Target, a putative quinol monooxygenase from Kiloniellaceae: MLWISAGIEVQDHAEIERARTELEKLVAATQHEPDCFKFEILQNIEKPQCFTLWECWADADALKAHFETTHTKAYLALGLTEVNYIERLESCAGGAMEQAA

Starting binder, a nanobody: QVQLVESGGGSVQAGGSLRLSCAASGSTDLILVYGWFRQAPGKEREGVAALIKVLGKTYYADSVKGRFTVSLDNAKNTVYLQMNSLKPEDTALYYCAALDYVFTGPGNPNVYQYWGQGTQVTVSA

Computed backbone of the complex, before any changes:
């Protein structure tokens, strides 16, 4: 399991509502990816140009496959947001893959 | 685990050209973005260029647009920075960086996962 906490920021404040709409489409399409266990996008209340992505993938290959999908490439091609931070996280329970061995 | 090794730095007169290389090794199949950064003495590290593999796109800082070109040789896992029309203000330590996540634009240094040790570029007036 690979958990991701990432912050993204809309660069042109006039496009915040467009970005929100396009991110909702991205969330909906991403739910159908077979190795996506969580993909949520949350808007910052005090800084509405900022969004937090909360993600869970089967592994790093699943994350790579997500970025290769048509729906993800279509969002990224719009150039609406940049990434401020990325945190790669694992469960505090010692990782499920180690226990499977 | 990815290792990055820069080379190709050196001294050149203003108006000259240099080509930097960054050889990547290890788990390079997971890398989705390569970036070039630079840091001049007394300044913060700044993004110079980025290559986004899955989009087939490159991004440049405004200060280098039209002068610098980033490219990738997938067979050699080597990313290049061709620097033309060099200026004294381009003098800096240049770093290669890599990331297994995608964004648009040159990016900030805090999001990159893997870093090389840097190669010095010095441009004399």
């Amino acid at each position: 399991m690979l958990w991701i906490s990432a912050g993204i920021e809309v660069q042109d404040h006039a496009e915040i509502e467009r970005a929100r709409t396009e991110l909702e489409k991205l969330v909906a399409a991403t739910q159908h990816e077979p190795d996506c266990f969580k993909f949520e996008i949350l808007q910052n209340i005090e800084k509405p140009q900022c969004f937090t992505l909360w993600e869970c993938w089967a592994d790093a290959d699943a994350l790579k496959a997500h970025f290769e999908t048509t729906h993800t490439k279509a969002y990224l091609a719009l150039g609406l947001t940049e990434v401020n931070y990325i945190e790669r996280l694992e469960s505090c329970a010692g990782g499920a893959m180690e226990q499977a061995a | 685990q990815v290792q990055l090794v820069e080379s190709g730095g050196g001294s050149v007169q203003a108006g000259g050209s240099l080509r930097l290389s960054c050889a990547a090794s290890g788990s390079t199949d997971l890398i989705l973005v390569y970036g070039w950064f630079r840091q001049a003495p007394g300044k913060e590290r700044e993004g110079v260029a980025a290559l986004i593999k899955v989009l087939g796109k490159t991004y440049y800082a405004d200060s280098v647009k039209g002068r610098f070109t980033v490219s990738l040789d997938n067979a050699k896992n080597t990313v290049y920075l061709q620097m033309n029309s060099l200026k004294p203000e381009d003098t800096a330590l240049y770093y290669c960086a890599a990331l297994d996540y995608v964004f648009t634009g040159p990016g900030n240094p805090n999001v990159y996962q893997y870093w090389g040790q840097g190669t010095q570029v010095t441009v004399s007036a």

The site spanned helices bearing the target's Lys64, Phe67, Lys73 and Leu76, and strands bearing Ile4, Glu55, Val83, Ile86 and Arg88. The nanobody's first two binding loops, CDR1 and CDR2, lay against the helices, while CDR3 reached both helices and strands. Residues are numbered sequentially along each chain, not by an antibody scheme.

All structures and outcomes here were computed predictions, not laboratory measurements. Each mutant of the nanobody was made from the working design, the best so far, and compared with it.

## Mutant 1: Val54 and Phe103

Glutamate in place of Val54, with tryptophan in place of Phe103, greatly reduced predicted binding. In CDR3, tryptophan reached beyond the target's Val83 to residues including Ile8, Leu53 and Tyr75. In CDR2, however, glutamate sat near the like charge of the target's Glu68, and neighbouring Leu55 lost the target's Leu76. Repulsion, bulk or both may have been responsible.

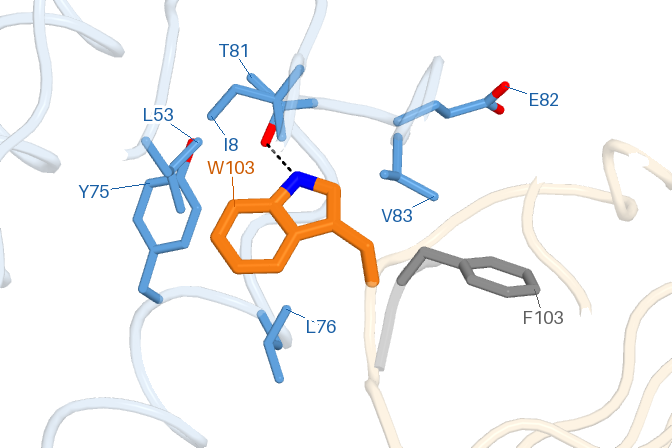
Tryptophan (orange) in place of Phe103 (gray), with target residues (blue) including Ile8, Leu53, Tyr75 and Val83. These views use one predicted model apiece and draw its polar contacts as dashes; a bond that most other predictions lack is treated as absent in the text.

## Mutant 2: Val54

Glutamine in place of Val54 reduced predicted binding. Like valine, it only grazed the target's Phe67, Glu68 and Lys73, adding a brush with Lys64, while the binder's Leu99 came away from the target's Ile86. These small changes did not clearly explain the decline.

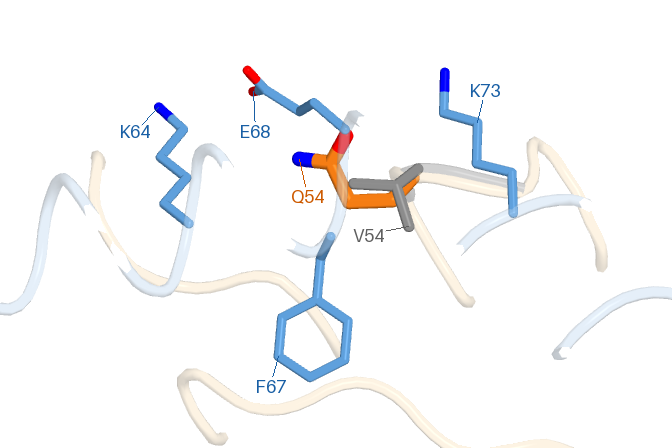
Glutamine in place of Val54, with the target's Lys64, Phe67, Glu68 and Lys73.

## Mutant 3: Leu99

Serine in place of Leu99 improved predicted binding and entered the working design. This CDR3 leucine had rested against the target's Ile86, whereas serine merely skimmed Arg88. Lost packing could hardly explain a gain, but the smaller residue may have let the loop settle more easily.

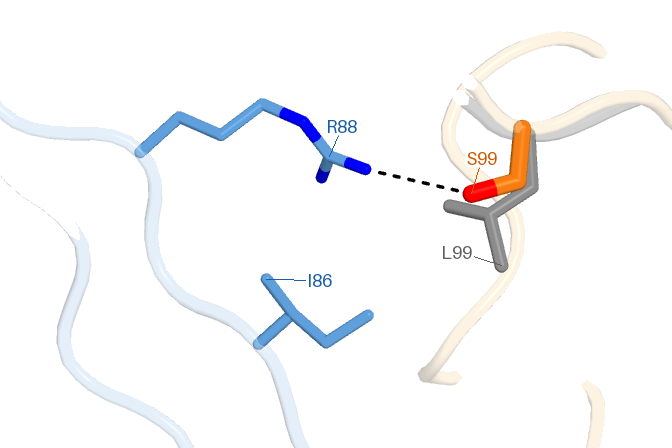
Serine in place of Leu99, with the target's Ile86 and Arg88.

## Mutant 4: Asn108

With threonine in place of Asn108, predicted binding was essentially unchanged, and asparagine stayed. In CDR3 it had hydrogen-bonded to the backbone of the target's Asn84, while threonine found no lasting partner. That bond appeared dispensable.

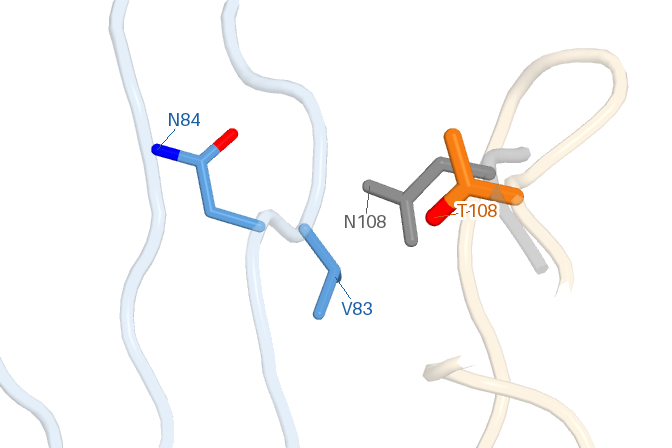
Threonine in place of Asn108, with the target's Val83 and Asn84.

## Mutant 5: Val102

Leucine in place of Val102 reduced predicted binding. Both CDR3 side chains lay against the target's Phe67 and Leu76, but the binder's Leu32 and Leu55 now lost their packing against the target's Lys64 and Leu76, respectively. The extra carbon may have nudged the other loops off the helices.

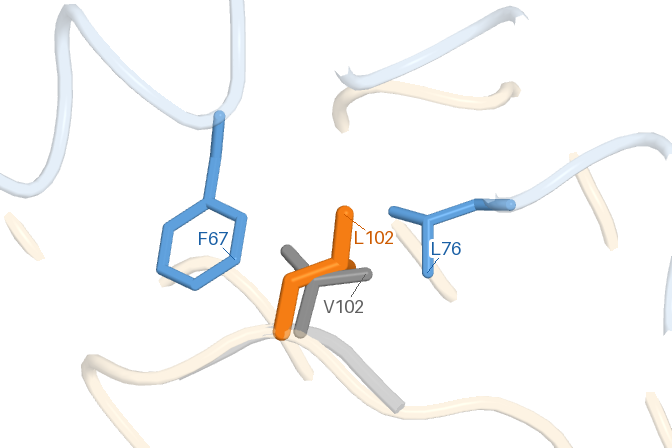
Leucine in place of Val102, with the target's Phe67 and Leu76.

## Mutant 6: Tyr101

Serine in place of Tyr101 sharply reduced predicted binding. The CDR3 tyrosine had nestled among the target's Ile4, Leu63, Phe67 and Ile86 and hydrogen-bonded to Glu55. Serine made only a backbone-to-backbone hydrogen bond with the target's Arg88, and the nanobody shifted. Tyrosine probably served as an anchor, its ring filling a hydrophobic pocket and its hydroxyl meeting the carboxylate there.

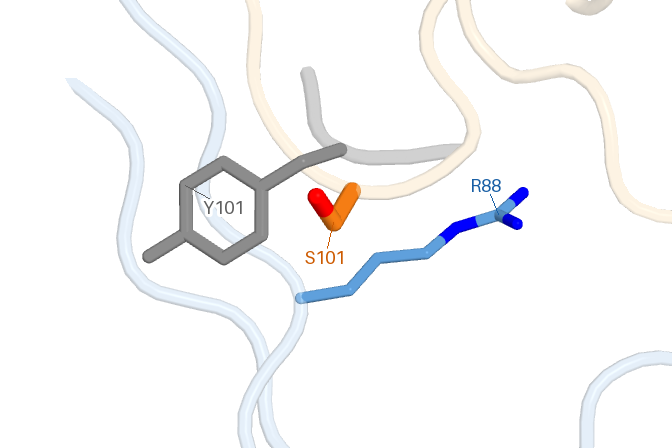
Serine in place of Tyr101, with the target's Arg88 and the earlier binder overlaid on the new pose.

## Mutant 7: Leu32

Glutamine in place of Leu32 improved predicted binding and was carried forward. The CDR1 leucine had pressed against the target's Lys64 and Phe67, which glutamine touched only lightly, and the binder's Asp29 lost its backbone hydrogen bond to that lysine. A polar amide may have suited the charged neighbourhood, although the contacts showed no evident gain.

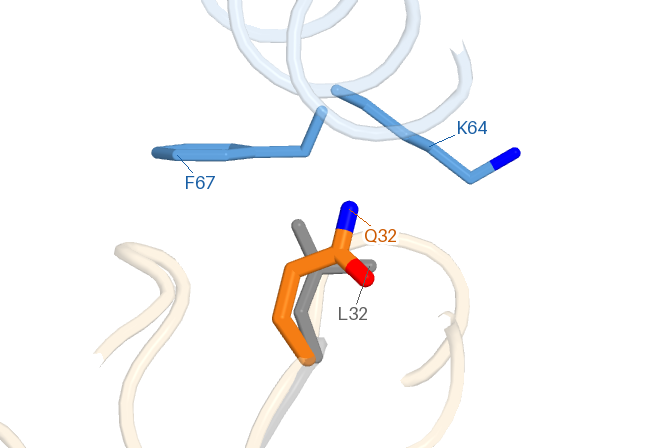
Glutamine in place of Leu32, with the target's Lys64 and Phe67.

## Mutant 8: Asp100

Glutamate in place of Asp100 left predicted binding about the same, so the working design stood. Either acid formed a salt bridge from CDR3 to the target's Arg88, suggesting that the pairing tolerated the extra length. New packing of the binder's Val111 against the target's Ile86 brought no clear benefit.

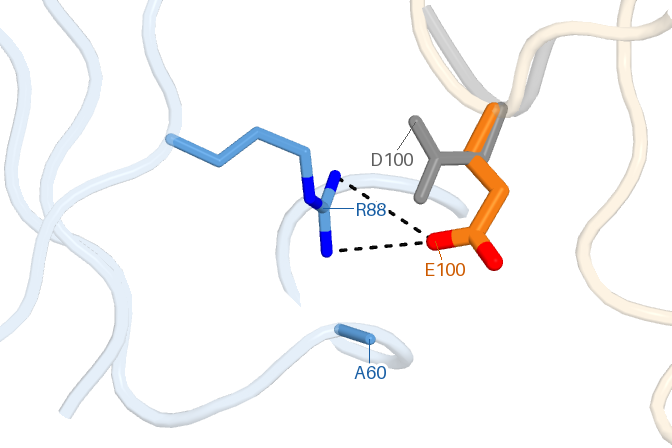
Glutamate in place of Asp100, with the target's Ala60 and Arg88.

## Mutant 9: Lys57

Arginine in place of Lys57 made no appreciable difference to predicted binding and was not kept. The CDR2 lysine had scarcely reached the target's Ala77, whereas arginine leaned on it and hydrogen-bonded to its backbone. Such a bond may simply have replaced one with water.

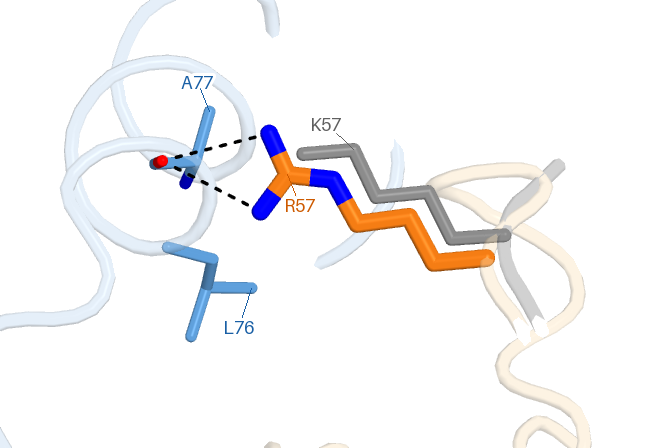
Arginine in place of Lys57, with the target's Leu76 and Ala77.

## Mutant 10: Leu55 and Tyr101

With valine in place of Leu55 and glutamine in place of Tyr101, predicted binding was greatly reduced. The CDR2 leucine had covered the target's Lys73 and Leu76, but valine only brushed Lys73. Of tyrosine's partners on the target, glutamine retained just Ile86, forfeiting the Glu55 hydrogen bond. Either loss could have been costly, and their shares could not be separated.

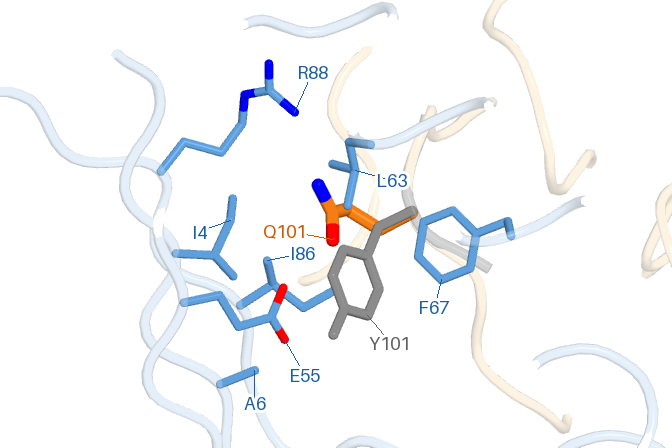
Glutamine in place of Tyr101, with target residues including Ile4, Glu55, Leu63, Phe67 and Ile86.

## Mutant 11: Leu55

Glutamine in place of Leu55 strongly reduced predicted binding. Packing against the target's Lys73 and Leu76 gave way to glancing contact with Leu76 and Ala77. The nanobody moved, and its Val54 and Asn110 also lost contacts. This helical patch seemed to need a hydrophobic partner.

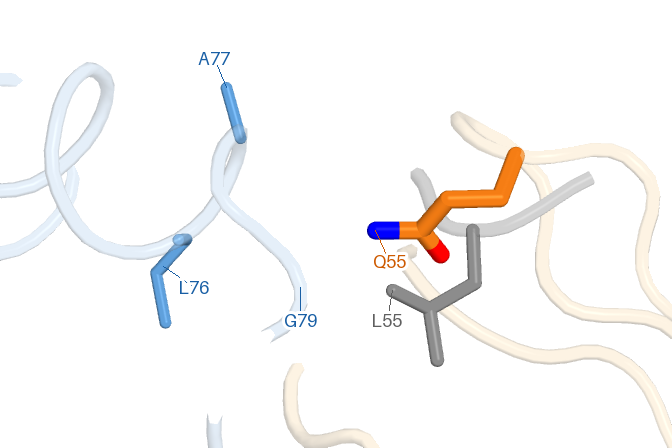
Glutamine in place of Leu55, with the target's Leu76, Ala77 and Gly79 and the earlier binder overlaid on the new pose.

## Mutant 12: Asp100 and Val102

Glutamate in place of Asp100, together with alanine in place of Val102, improved predicted binding, and both swaps joined the working design. Glutamate preserved the salt bridge to the target's Arg88, while alanine kept the target's Phe67 but released Leu76. The binder's Val54 and Leu55 gained packing against the target's Phe67 and Ala77, respectively, and its Asn108 bonded to the target's Asn84 backbone.

Because glutamate alone had been neutral in the same design, alanine was the likelier cause, perhaps by letting CDR2 draw closer.

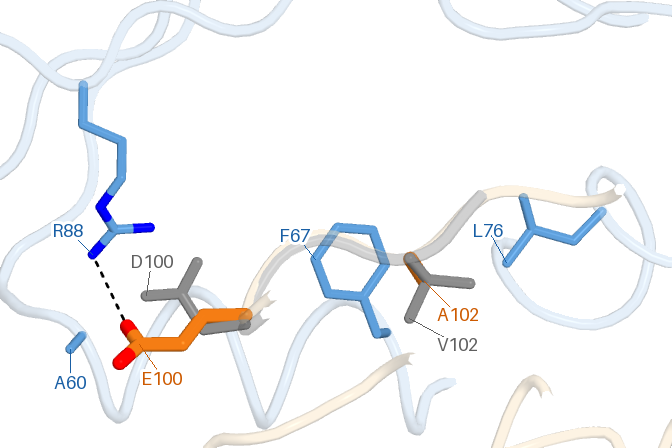
Glutamate in place of Asp100 and alanine in place of Val102, with the target's Ala60, Phe67, Leu76 and Arg88.

## Mutant 13: Asp29 and Phe103

Methionine in place of Asp29, with arginine in place of Phe103, severely reduced predicted binding. The CDR1 aspartate had sat near the like-charged Asp61 of the target, and phenylalanine against the target's Val83. The mutant could not be placed reliably, so its contacts were unknown. Forcing a charge into hydrophobic surroundings was a plausible cause, but neither swap was tested alone.

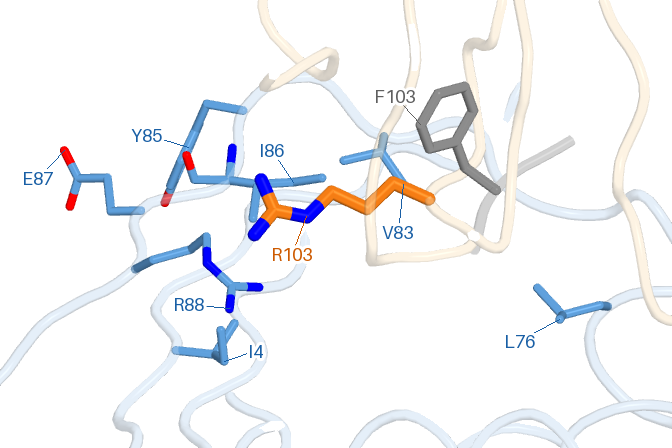
Arginine in place of Phe103, overlaid on the earlier pose, with target residues including Leu76, Val83 and Tyr85.

## Mutant 14: Leu55

Phenylalanine in place of Leu55 reduced predicted binding. The ring still met the target's Lys73 and Leu76 but missed Ala77, and the binder's Val54 lost the target's Phe67. Hydrophobicity alone seemed insufficient, with branched leucine probably fitting better than a flat ring.

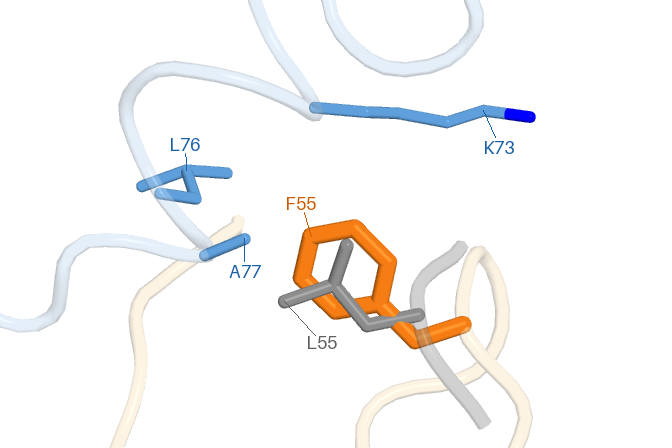
Phenylalanine in place of Leu55, with the target's Lys73, Leu76 and Ala77.

## Mutant 15: Lys57

Arginine in place of Lys57, now in the newer working design, again left predicted binding effectively unchanged. Lysine's faint contact with the target's Ala77 once more became packing and a backbone hydrogen bond, to no apparent advantage. Lysine was retained.

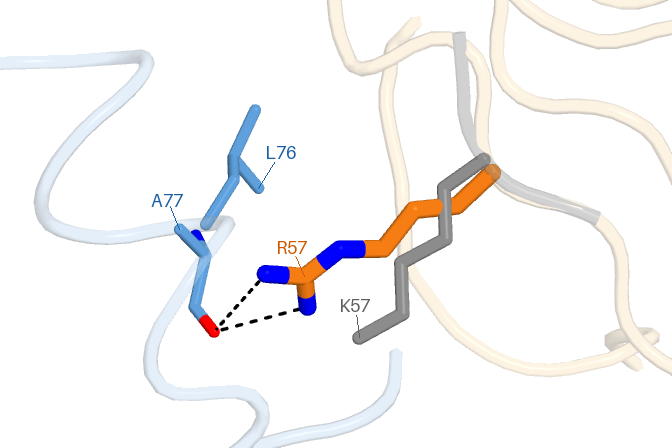
Arginine in place of Lys57, with the target's Leu76 and Ala77.

## Mutant 16: Ala102

With tyrosine in place of Ala102, predicted binding was greatly reduced. Tyrosine reached the target's Leu76 as well as Phe67, but the binder's Val54 lost its own contact with that phenylalanine. As with leucine earlier, bulk here seemed to come at the expense of other loops.

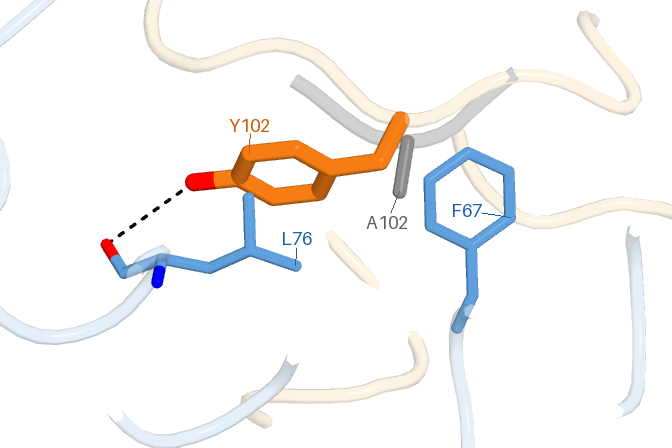
Tyrosine in place of Ala102, with the target's Phe67 and Leu76.

## The final design

Mutant 12 was the best overall: QVQLVESGGGSVQAGGSLRLSCAASGSTDLIQVYGWFRQAPGKEREGVAALIKVLGKTYYADSVKGRFTVSLDNAKNTVYLQMNSLKPEDTALYYCAASEYAFTGPGNPNVYQYWGQGTQVTVSA

It carried serine in place of Leu99, glutamine in place of Leu32, glutamate in place of Asp100 and alanine in place of Val102. Predicted binding was greatly improved over the start, and the interface was modelled with confidence.

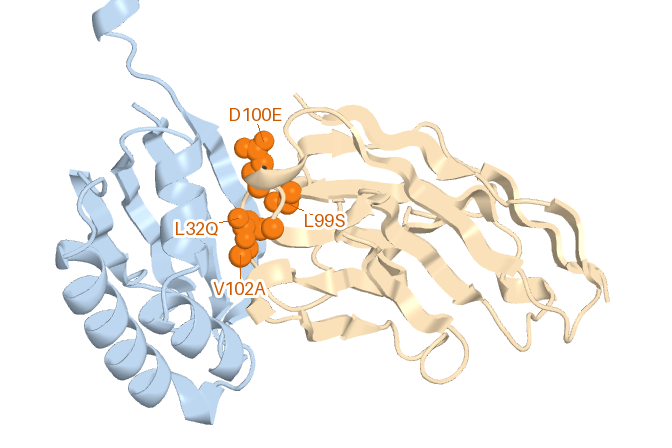
The final complex, with the target pale blue, the binder pale orange and the changed side chains as orange spheres.

The predictions favored a binder built around Tyr101, with its ring in the target's hydrophobic pocket and its hydroxyl at the target's Glu55, and around Leu55, fitted against the target's Lys73, Leu76 and Ala77. They preferred a small residue at binder position 102, and polar serine and glutamine over leucine at 99 and 32. Either acid at 100 served the target's Arg88. The binder's Val54 and Phe103 were best left alone, although the latter was changed only in double mutants.

They disfavored removing the ring at 101, adding bulk at 102, placing a polar or aromatic residue at 55, and putting a longer polar side chain at 54. Extra contacts alone did not ensure better predicted binding, particularly when other residues lost theirs.